The target was a Cd(II)/Pb(II)-responsive transcriptional regulator from Pseudomonadota.

Target sequence, possibly one domain of the protein: MRIGELSRSTGVDIETIRFYEKSGLLPPPARSENGYRDYAHAHLERLAFIRHCRALDMSLADVALLLDSLGTRDPEALVQVDVLVASQLGKVRARLKSMQALEAQLVALQKRCDADHDHHACGILEELVSAAHGEACACHPGATAASPGARPASADHADAAPRSR

Starting nanobody, numbered sequentially along the chain: QVQLVESGGGLVQAGGSLRLSCAASGSISSFYSVGWYRQAPGKQRELVAVINSEGFKLYADSVEGRSTISSDNAKNTVYLQLSSLKPEDTAVYYCNALQLNEGDPGKFDEYWGQGTQVTVSS

This is the structural model for those sequences.
Amino acid sequence: MRIGELSRSTGVDIETIRFYEKSGLLPPPARSENGYRDYAHAHLERLAFIRHCRALDMSLADVALLLDSLGTRDPEALVQVDVLVASQLGKVRARLKSMQALEAQLVALQKRCDADHDHHACGILEELVSAAHGEACACHPGATAASPGARPASADHADAAPRSR
Amino acid sequence: QVQLVESGGGLVQAGGSLRLSCAASGSISSFYSVGWYRQAPGKQRELVAVINSEGFKLYADSVEGRSTISSDNAKNTVYLQLSSLKPEDTAVYYCNALQLNEGDPGKFDEYWGQGTQVTVSS
């Protein structure tokens, strides 16, 4: 199939397909007699796998690891897959915790605005100003100033080497 | 090519502590992961601990709570701190690194050190 058909079938744009080919994630296609790229069904399957992993917020290096590990029985290679899955699960859990904290904050703000329909200042705006100044949020009367928003789970990764993303 | 050199092994009494070092010939920030494995005589090589490029750490059950893996990018060195050592911790400890291949960016190169002997006496 041509690159345009591969793009339509997978939902991956042509520039991204070309980038995966250049980066080694997608093997180079055969050439037709007229010199056009001729992608096989295996390219479609591999590209669908890459797209799925990327939708799970995996880095390109993570996807490369998974692709390199397909069909291996090497115990050390499988350890690296276990590390990847455990690392991704930790990131998902940290994001979920942050979203739950945000949900609770918005619910509390909504309740303060719903409790007063008169010509008072909106409690949402006052709470956002107070939170920006580090004051205790009135929507969370037991909360300390040190607890607004959960710290990202990245604190457990403080030993990470500097990498540009 | 990347070279890994382990150090810090030796003879230690049970209940003692050791810090193993894995010095890399290149920048450790270029590694996808760095890990420690060990092999006791007559046994298969097993994972001890691994740290990935984002700082996520994974420990084998046998050393969890007794070990800490860490990295120092300025020294291009990964450390394994072992405490409360037991005779069953006696093994050759190997440093392992995984790096994306420069010539084939879809593939990984795996590097092993020569190993350092840890002997725990009762």

All structures and binding effects described here were predicted by computation, and none was measured.

Compared with the starting design, the first mutant, S53P with G106L, was predicted to be a far weaker binder. The nanobody's Ser53, in CDR2, had made no steady contact, whereas Gly106, in CDR3, had formed a backbone-to-backbone hydrogen bond with the target's Ser23. The mutant could not be placed reliably on the target. Proline restricts the backbone and leucine lacks the flexibility of glycine, so either might have distorted its loop. Neither was retained.

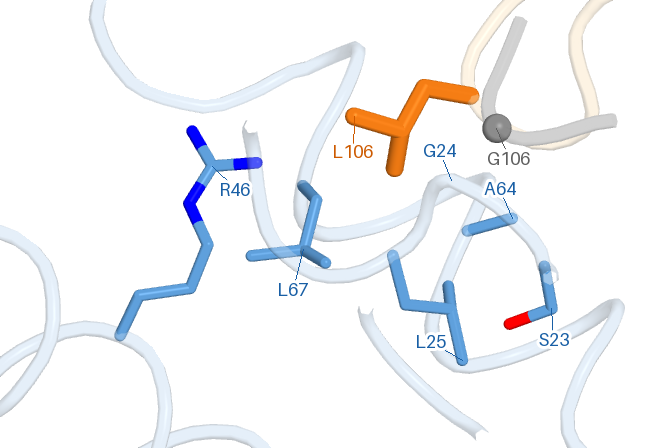
G106L beside target residues including Ser23, Gly24 and Leu25, with the old side chain in gray, the new one in orange and the target's residues in blue. Only one of the repeated predictions is pictured each time, with dashes for its possible hydrogen bonds; the discussion ignores those that don't recur across predictions.

Modelling suggested that S53N with G106R left recognition of the target about the same. The nanobody shifted, and its Asn53 only grazed the target's Ser164. In place of the bond to the target's Ser23, the new Arg106 hydrogen-bonded to the backbone of Gly24 and lay against Gly24 and Leu25. It also brought a positive charge close to the target's Arg46, which may have offset these gains. The starting design was kept.

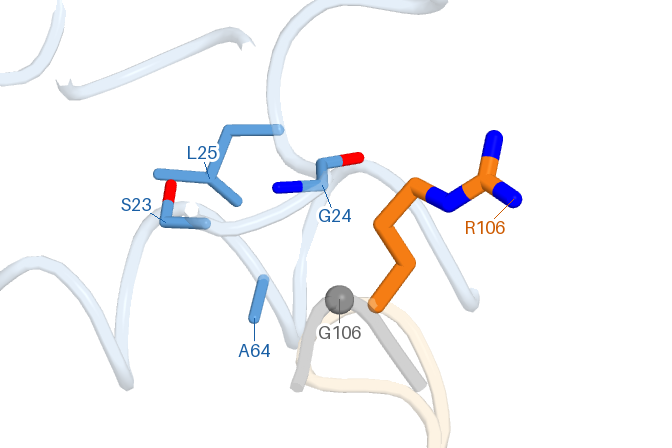
G106R with the target's Ser23, Gly24, Leu25 and Ala64.

Predicted binding deteriorated sharply when E54Y was combined with G106R. Glu54, in the nanobody's CDR2, had formed a salt bridge with the target's Lys91, which a neutral tyrosine could not reproduce, and no dependable binding mode emerged. Because G106R had been tolerated in the previous mutant, the loss of the acid was the likelier cause, although it was not tested alone. The pair was discarded.

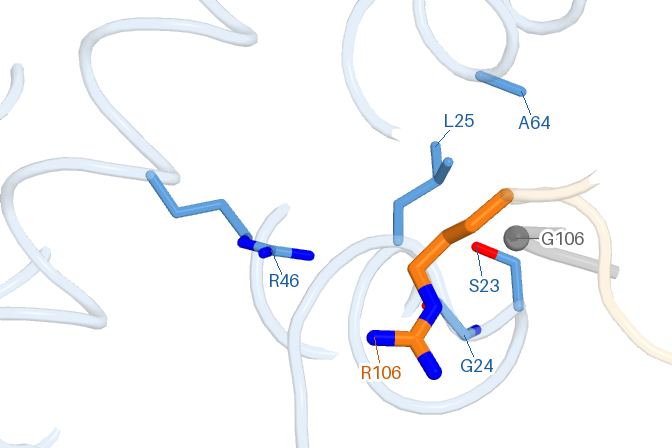
G106R near the target's Ser23, Gly24, Leu25 and Arg46.

The Y32W mutant was probably a much weaker binder than the starting design. Tyr32, in CDR1, had rested against the target's Ala61, Asp62 and Leu65 while hydrogen-bonding to Asp62. With tryptophan, the position of the nanobody became uncertain. The larger ring has no hydroxyl group, so it may have both crowded this helical surface and missed the acid. Tyrosine was retained.

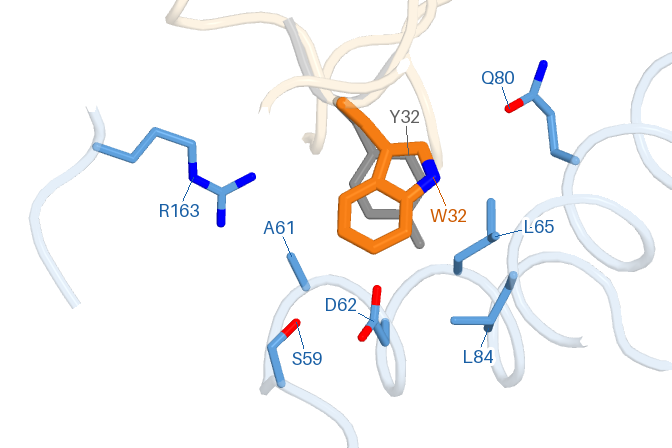
Y32W laid onto the earlier design's pose, among target residues including Ala61, Asp62 and Leu65.

The model indicated that E54D enhanced recognition of the target. Like the glutamate before it, the nanobody's Asp54 formed a salt bridge with the target's Lys91, so the contacts alone did not explain the gain. Aspartate is one methylene group shorter and may have held the same charge with less freedom to lose on binding. This mutant became the best design so far.

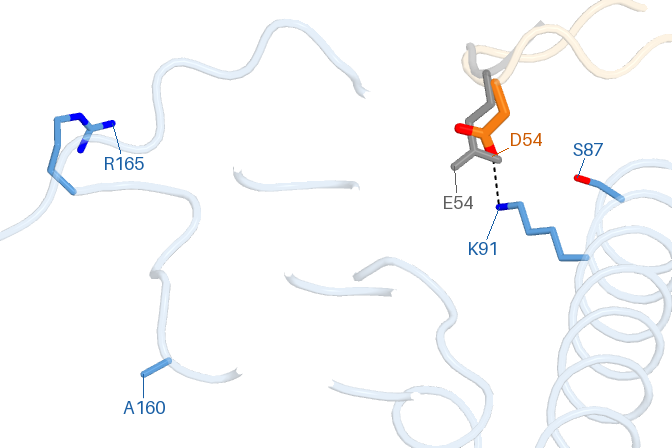
E54D with target residues including Ser87 and Lys91.

Computed binding fell steeply after F56Q was introduced into that design. Phe56, in CDR2, had covered Val83, Ala86 and Ser87 on a target helix, and the glutamine mutant found no convincing position. These small side chains offer a largely nonpolar surface that suits a flat ring, and a flexible, polar amide was presumably a poor substitute. The mutation was dropped.

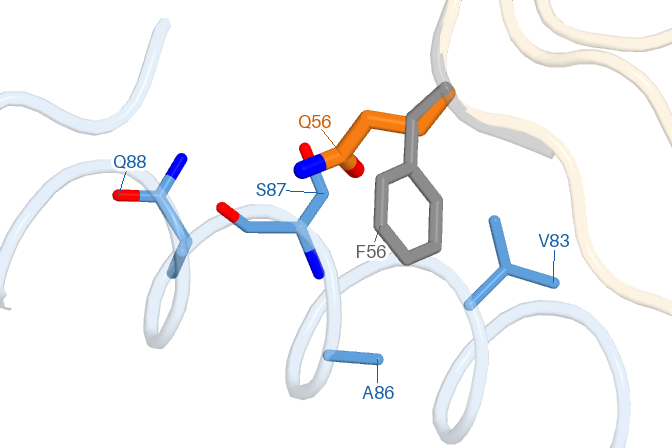
F56Q laid onto the earlier design's pose, beside the target's Val83, Ala86 and Ser87.

Relative to the best design so far, the mutant carrying V50H and G106T was likely to be the weaker binder. The nanobody's Val50, in CDR2, had sat against the target's Val83, while Gly106 had by now only brushed Ser23, Gly24, Ala64 and Asp68. The mutant bound in a different orientation. Its His50 met the target's Val79 and hydrogen-bonded to Asp82, and its Thr106 lay against Lys91, with a backbone hydrogen bond to Ser87. CDR3 had thus moved to the region formerly held by CDR2. The new bonds apparently did not repay this rearrangement, and neither mutation was kept.

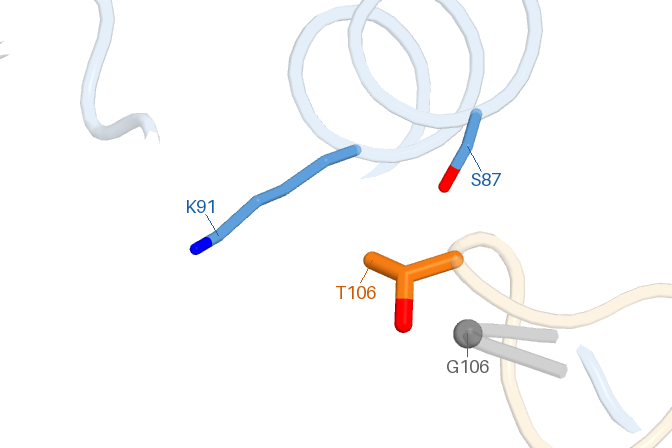
G106T near the target's Ser87 and Lys91, with the old binder laid onto the new pose.

According to the model, S33T with N52K strengthened recognition of the target. In CDR1, Thr33 preserved the serine's hydrogen bond to the target's Gln80 and also packed against that residue, as its extra methyl group would allow. In CDR2, Asn52 had made only slight contact with the target's Val83 and Ser87, whereas the longer Lys52 lay along Ser87 and reached Asp62 to form a salt bridge. These gains seemingly outweighed the proximity of Lys52 to the target's Lys91 and the loss of contact between framework Tyr37 and the target's Glu76. Both mutations were carried forward, their separate contributions unresolved.

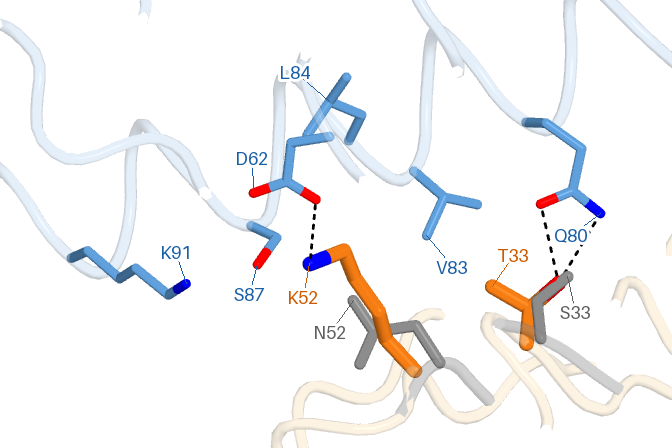
N52K and S33T with target residues including Asp62, Gln80, Ser87 and Lys91.

Binding was predicted to worsen greatly after L98Y. Leu98, in CDR3, had pressed against the target's Gln80, but Tyr98 met Val83 instead, with the nanobody in a different orientation. The rigid, bulkier ring may not have fitted the space that leucine occupied. The best design so far was unchanged.

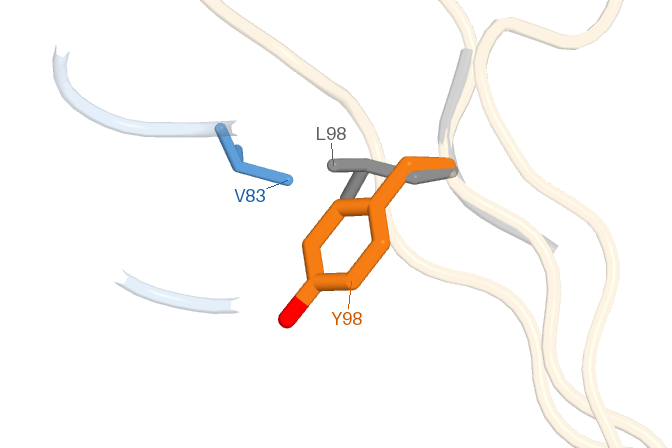
L98Y beside the target's Val83, with the old binder laid onto the new pose.

Against the same design, the mutant combining F56V and E110L was expected to bind far more weakly. The nanobody's Glu110, in CDR3, had been close to the target's Glu76, so removing its charge might have relieved a repulsion. Valine at position 56, however, offered much less surface than phenylalanine to the target's Val83, Ala86 and Ser87, and no reliable complex was obtained. Together with F56Q, this suggested a need for the ring, although E110L could have contributed. Both were set aside.

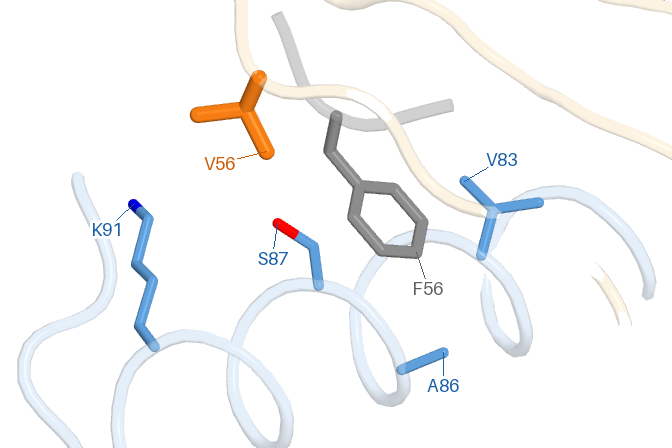
F56V with the target's Val83, Ala86, Ser87 and Lys91.

The calculations suggested that L58Y with D104R improved recognition of the target. Leu58, in CDR2, had touched the target's Val83, and the broader Tyr58 extended this contact to Ala86, adding a second ring to the patch beneath Phe56. Position 104, in CDR3, made no steady contact as either aspartate or arginine. Elsewhere, the nanobody's Lys52 gained packing against the target's Val83, and its Leu100 against Ala61. The like-charge approaches of Lys52 to the target's Lys91 and of Glu110 to the target's Glu76 also disappeared. Tyrosine offered the more direct explanation, but the charge reversal may have acted indirectly, and both mutations entered the best design so far.

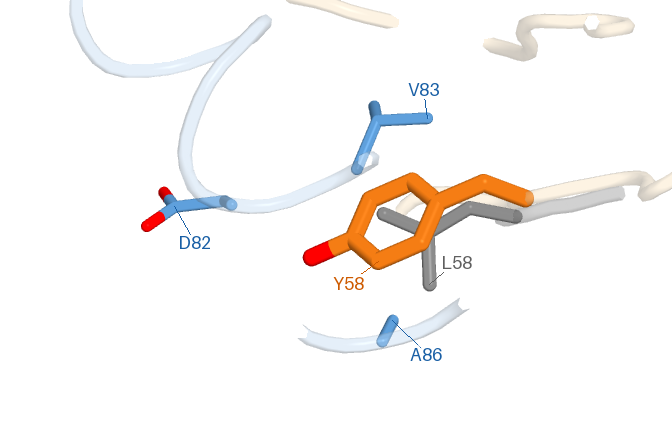
L58Y beside the target's Asp82, Val83 and Ala86.

Modelled binding declined severely after Y32T and K52Y were made together. The nanobody's Tyr32 had hydrogen-bonded to the target's Asp62 and packed against it, Ala61 and Leu65. Its Lys52 had formed a salt bridge with the same aspartate while lying across Val83 and Ser87. The mutant had no well-defined position on the target. Threonine was probably too short to replace the ring, and tyrosine lacked the lysine's charge, so Asp62 may have lost both partners at once. Neither mutation was adopted.

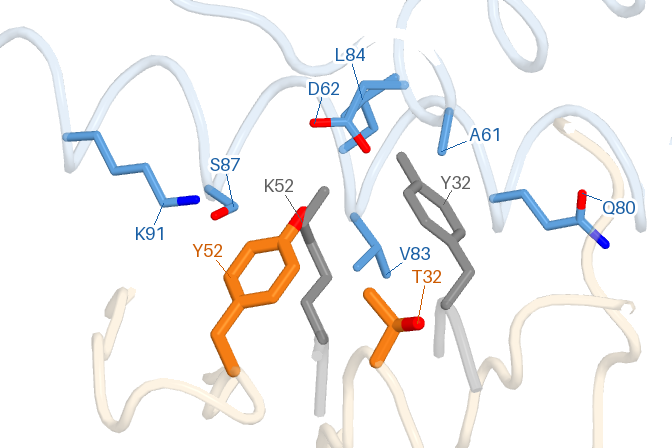
K52Y and Y32T among target residues including Ala61, Asp62, Val83 and Ser87.

The P105A mutant was probably about as good a binder as the best design so far. Pro105, in CDR3, had rested on the target's Ser23, whereas alanine only skimmed Ser23 and Gly24. That contact therefore seemed to contribute little. With no clear gain, proline stayed.

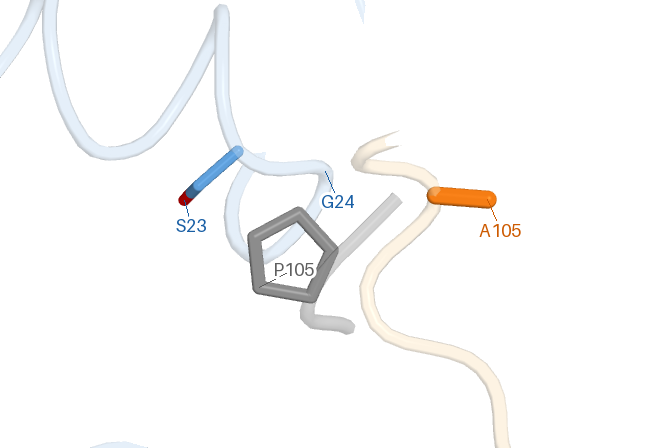
P105A near the target's Ser23 and Gly24, with the old binder laid onto the new pose.

In the model, L98K hindered recognition of the target. Lysine still lay against the target's Gln80, as leucine had, but the nanobody's Thr33 lost both its hydrogen bond and its packing with that residue, and Tyr32 no longer packed against the target's Asp62. New contacts appeared, including a hydrogen bond from framework Tyr37 to the target's Gln80 and packing of the nanobody's Pro105 and Lys107 against Gly24 and Asp68, respectively. These apparently did not make up for the weakened hold of CDR1, and leucine was retained.

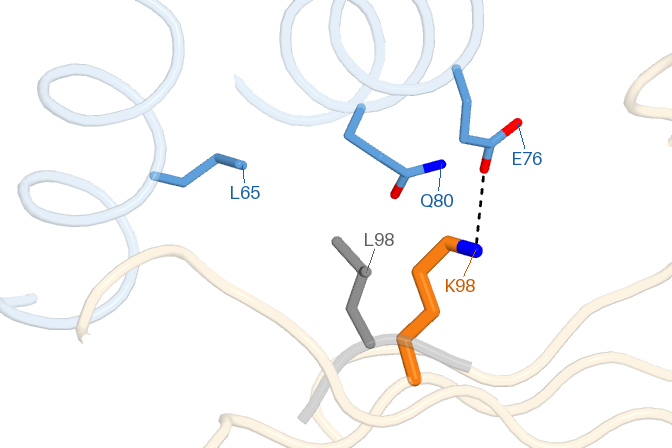
L98K with the target's Leu65, Glu76 and Gln80.

Predicted binding improved after N101S. Neither asparagine nor serine at this CDR3 position made steady contact with the target, so the contacts gave no explanation, although an effect on the shape of the loop was possible. The mutation was kept.

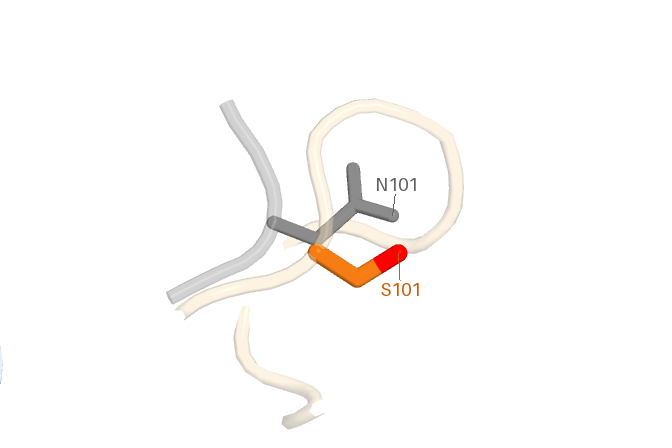
N101S, with no target residue close enough to be drawn.

This last mutant was the best design overall. It carried S33T, N52K, E54D, L58Y, N101S and D104R, and was predicted to bind far better than the starting nanobody, through a confidently modelled interface.

Final sequence: QVQLVESGGGLVQAGGSLRLSCAASGSISSFYTVGWYRQAPGKQRELVAVIKSDGFKYYADSVEGRSTISSDNAKNTVYLQLSSLKPEDTAVYYCNALQLSEGRPGKFDEYWGQGTQVTVSS

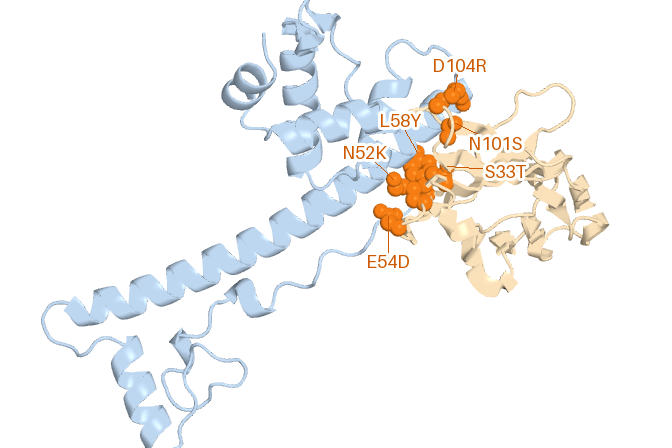
The whole final complex, with the target in pale blue, the binder in pale orange and the side chains that differ from the start as orange spheres.

Taken together, the predictions favored a binder that covered the target's helical surface with nonpolar side chains and met its charges with opposite ones. The target's Val83, Ala86 and Ser87 were best served by aromatic residues at nanobody positions 56 and 58, with Val50 alongside. The target's Asp62 was suited by Tyr32 and Lys52, its Gln80 by the small, hydroxyl-bearing Thr33 and the aliphatic Leu98, and its Lys91 by an acid at position 54, preferably aspartate. Further contacts, not tested by mutation, included salt bridges from the nanobody's Arg45 and Lys107 to the target's Glu76 and Asp68, and packing of its Phe108 against Ala64 and Leu65.

The predictions disfavored tryptophan at nanobody position 32, glutamine at 56, and tyrosine or lysine at 98. Less certainly, since the evidence came from paired mutations, they also argued against shrinking residue 32 or 56, placing histidine at 50, or removing the charge at 52 or 54. Near the target's Ser23, alanine at 105 and arginine at 106 could be tolerated, but neither brought a predicted advantage.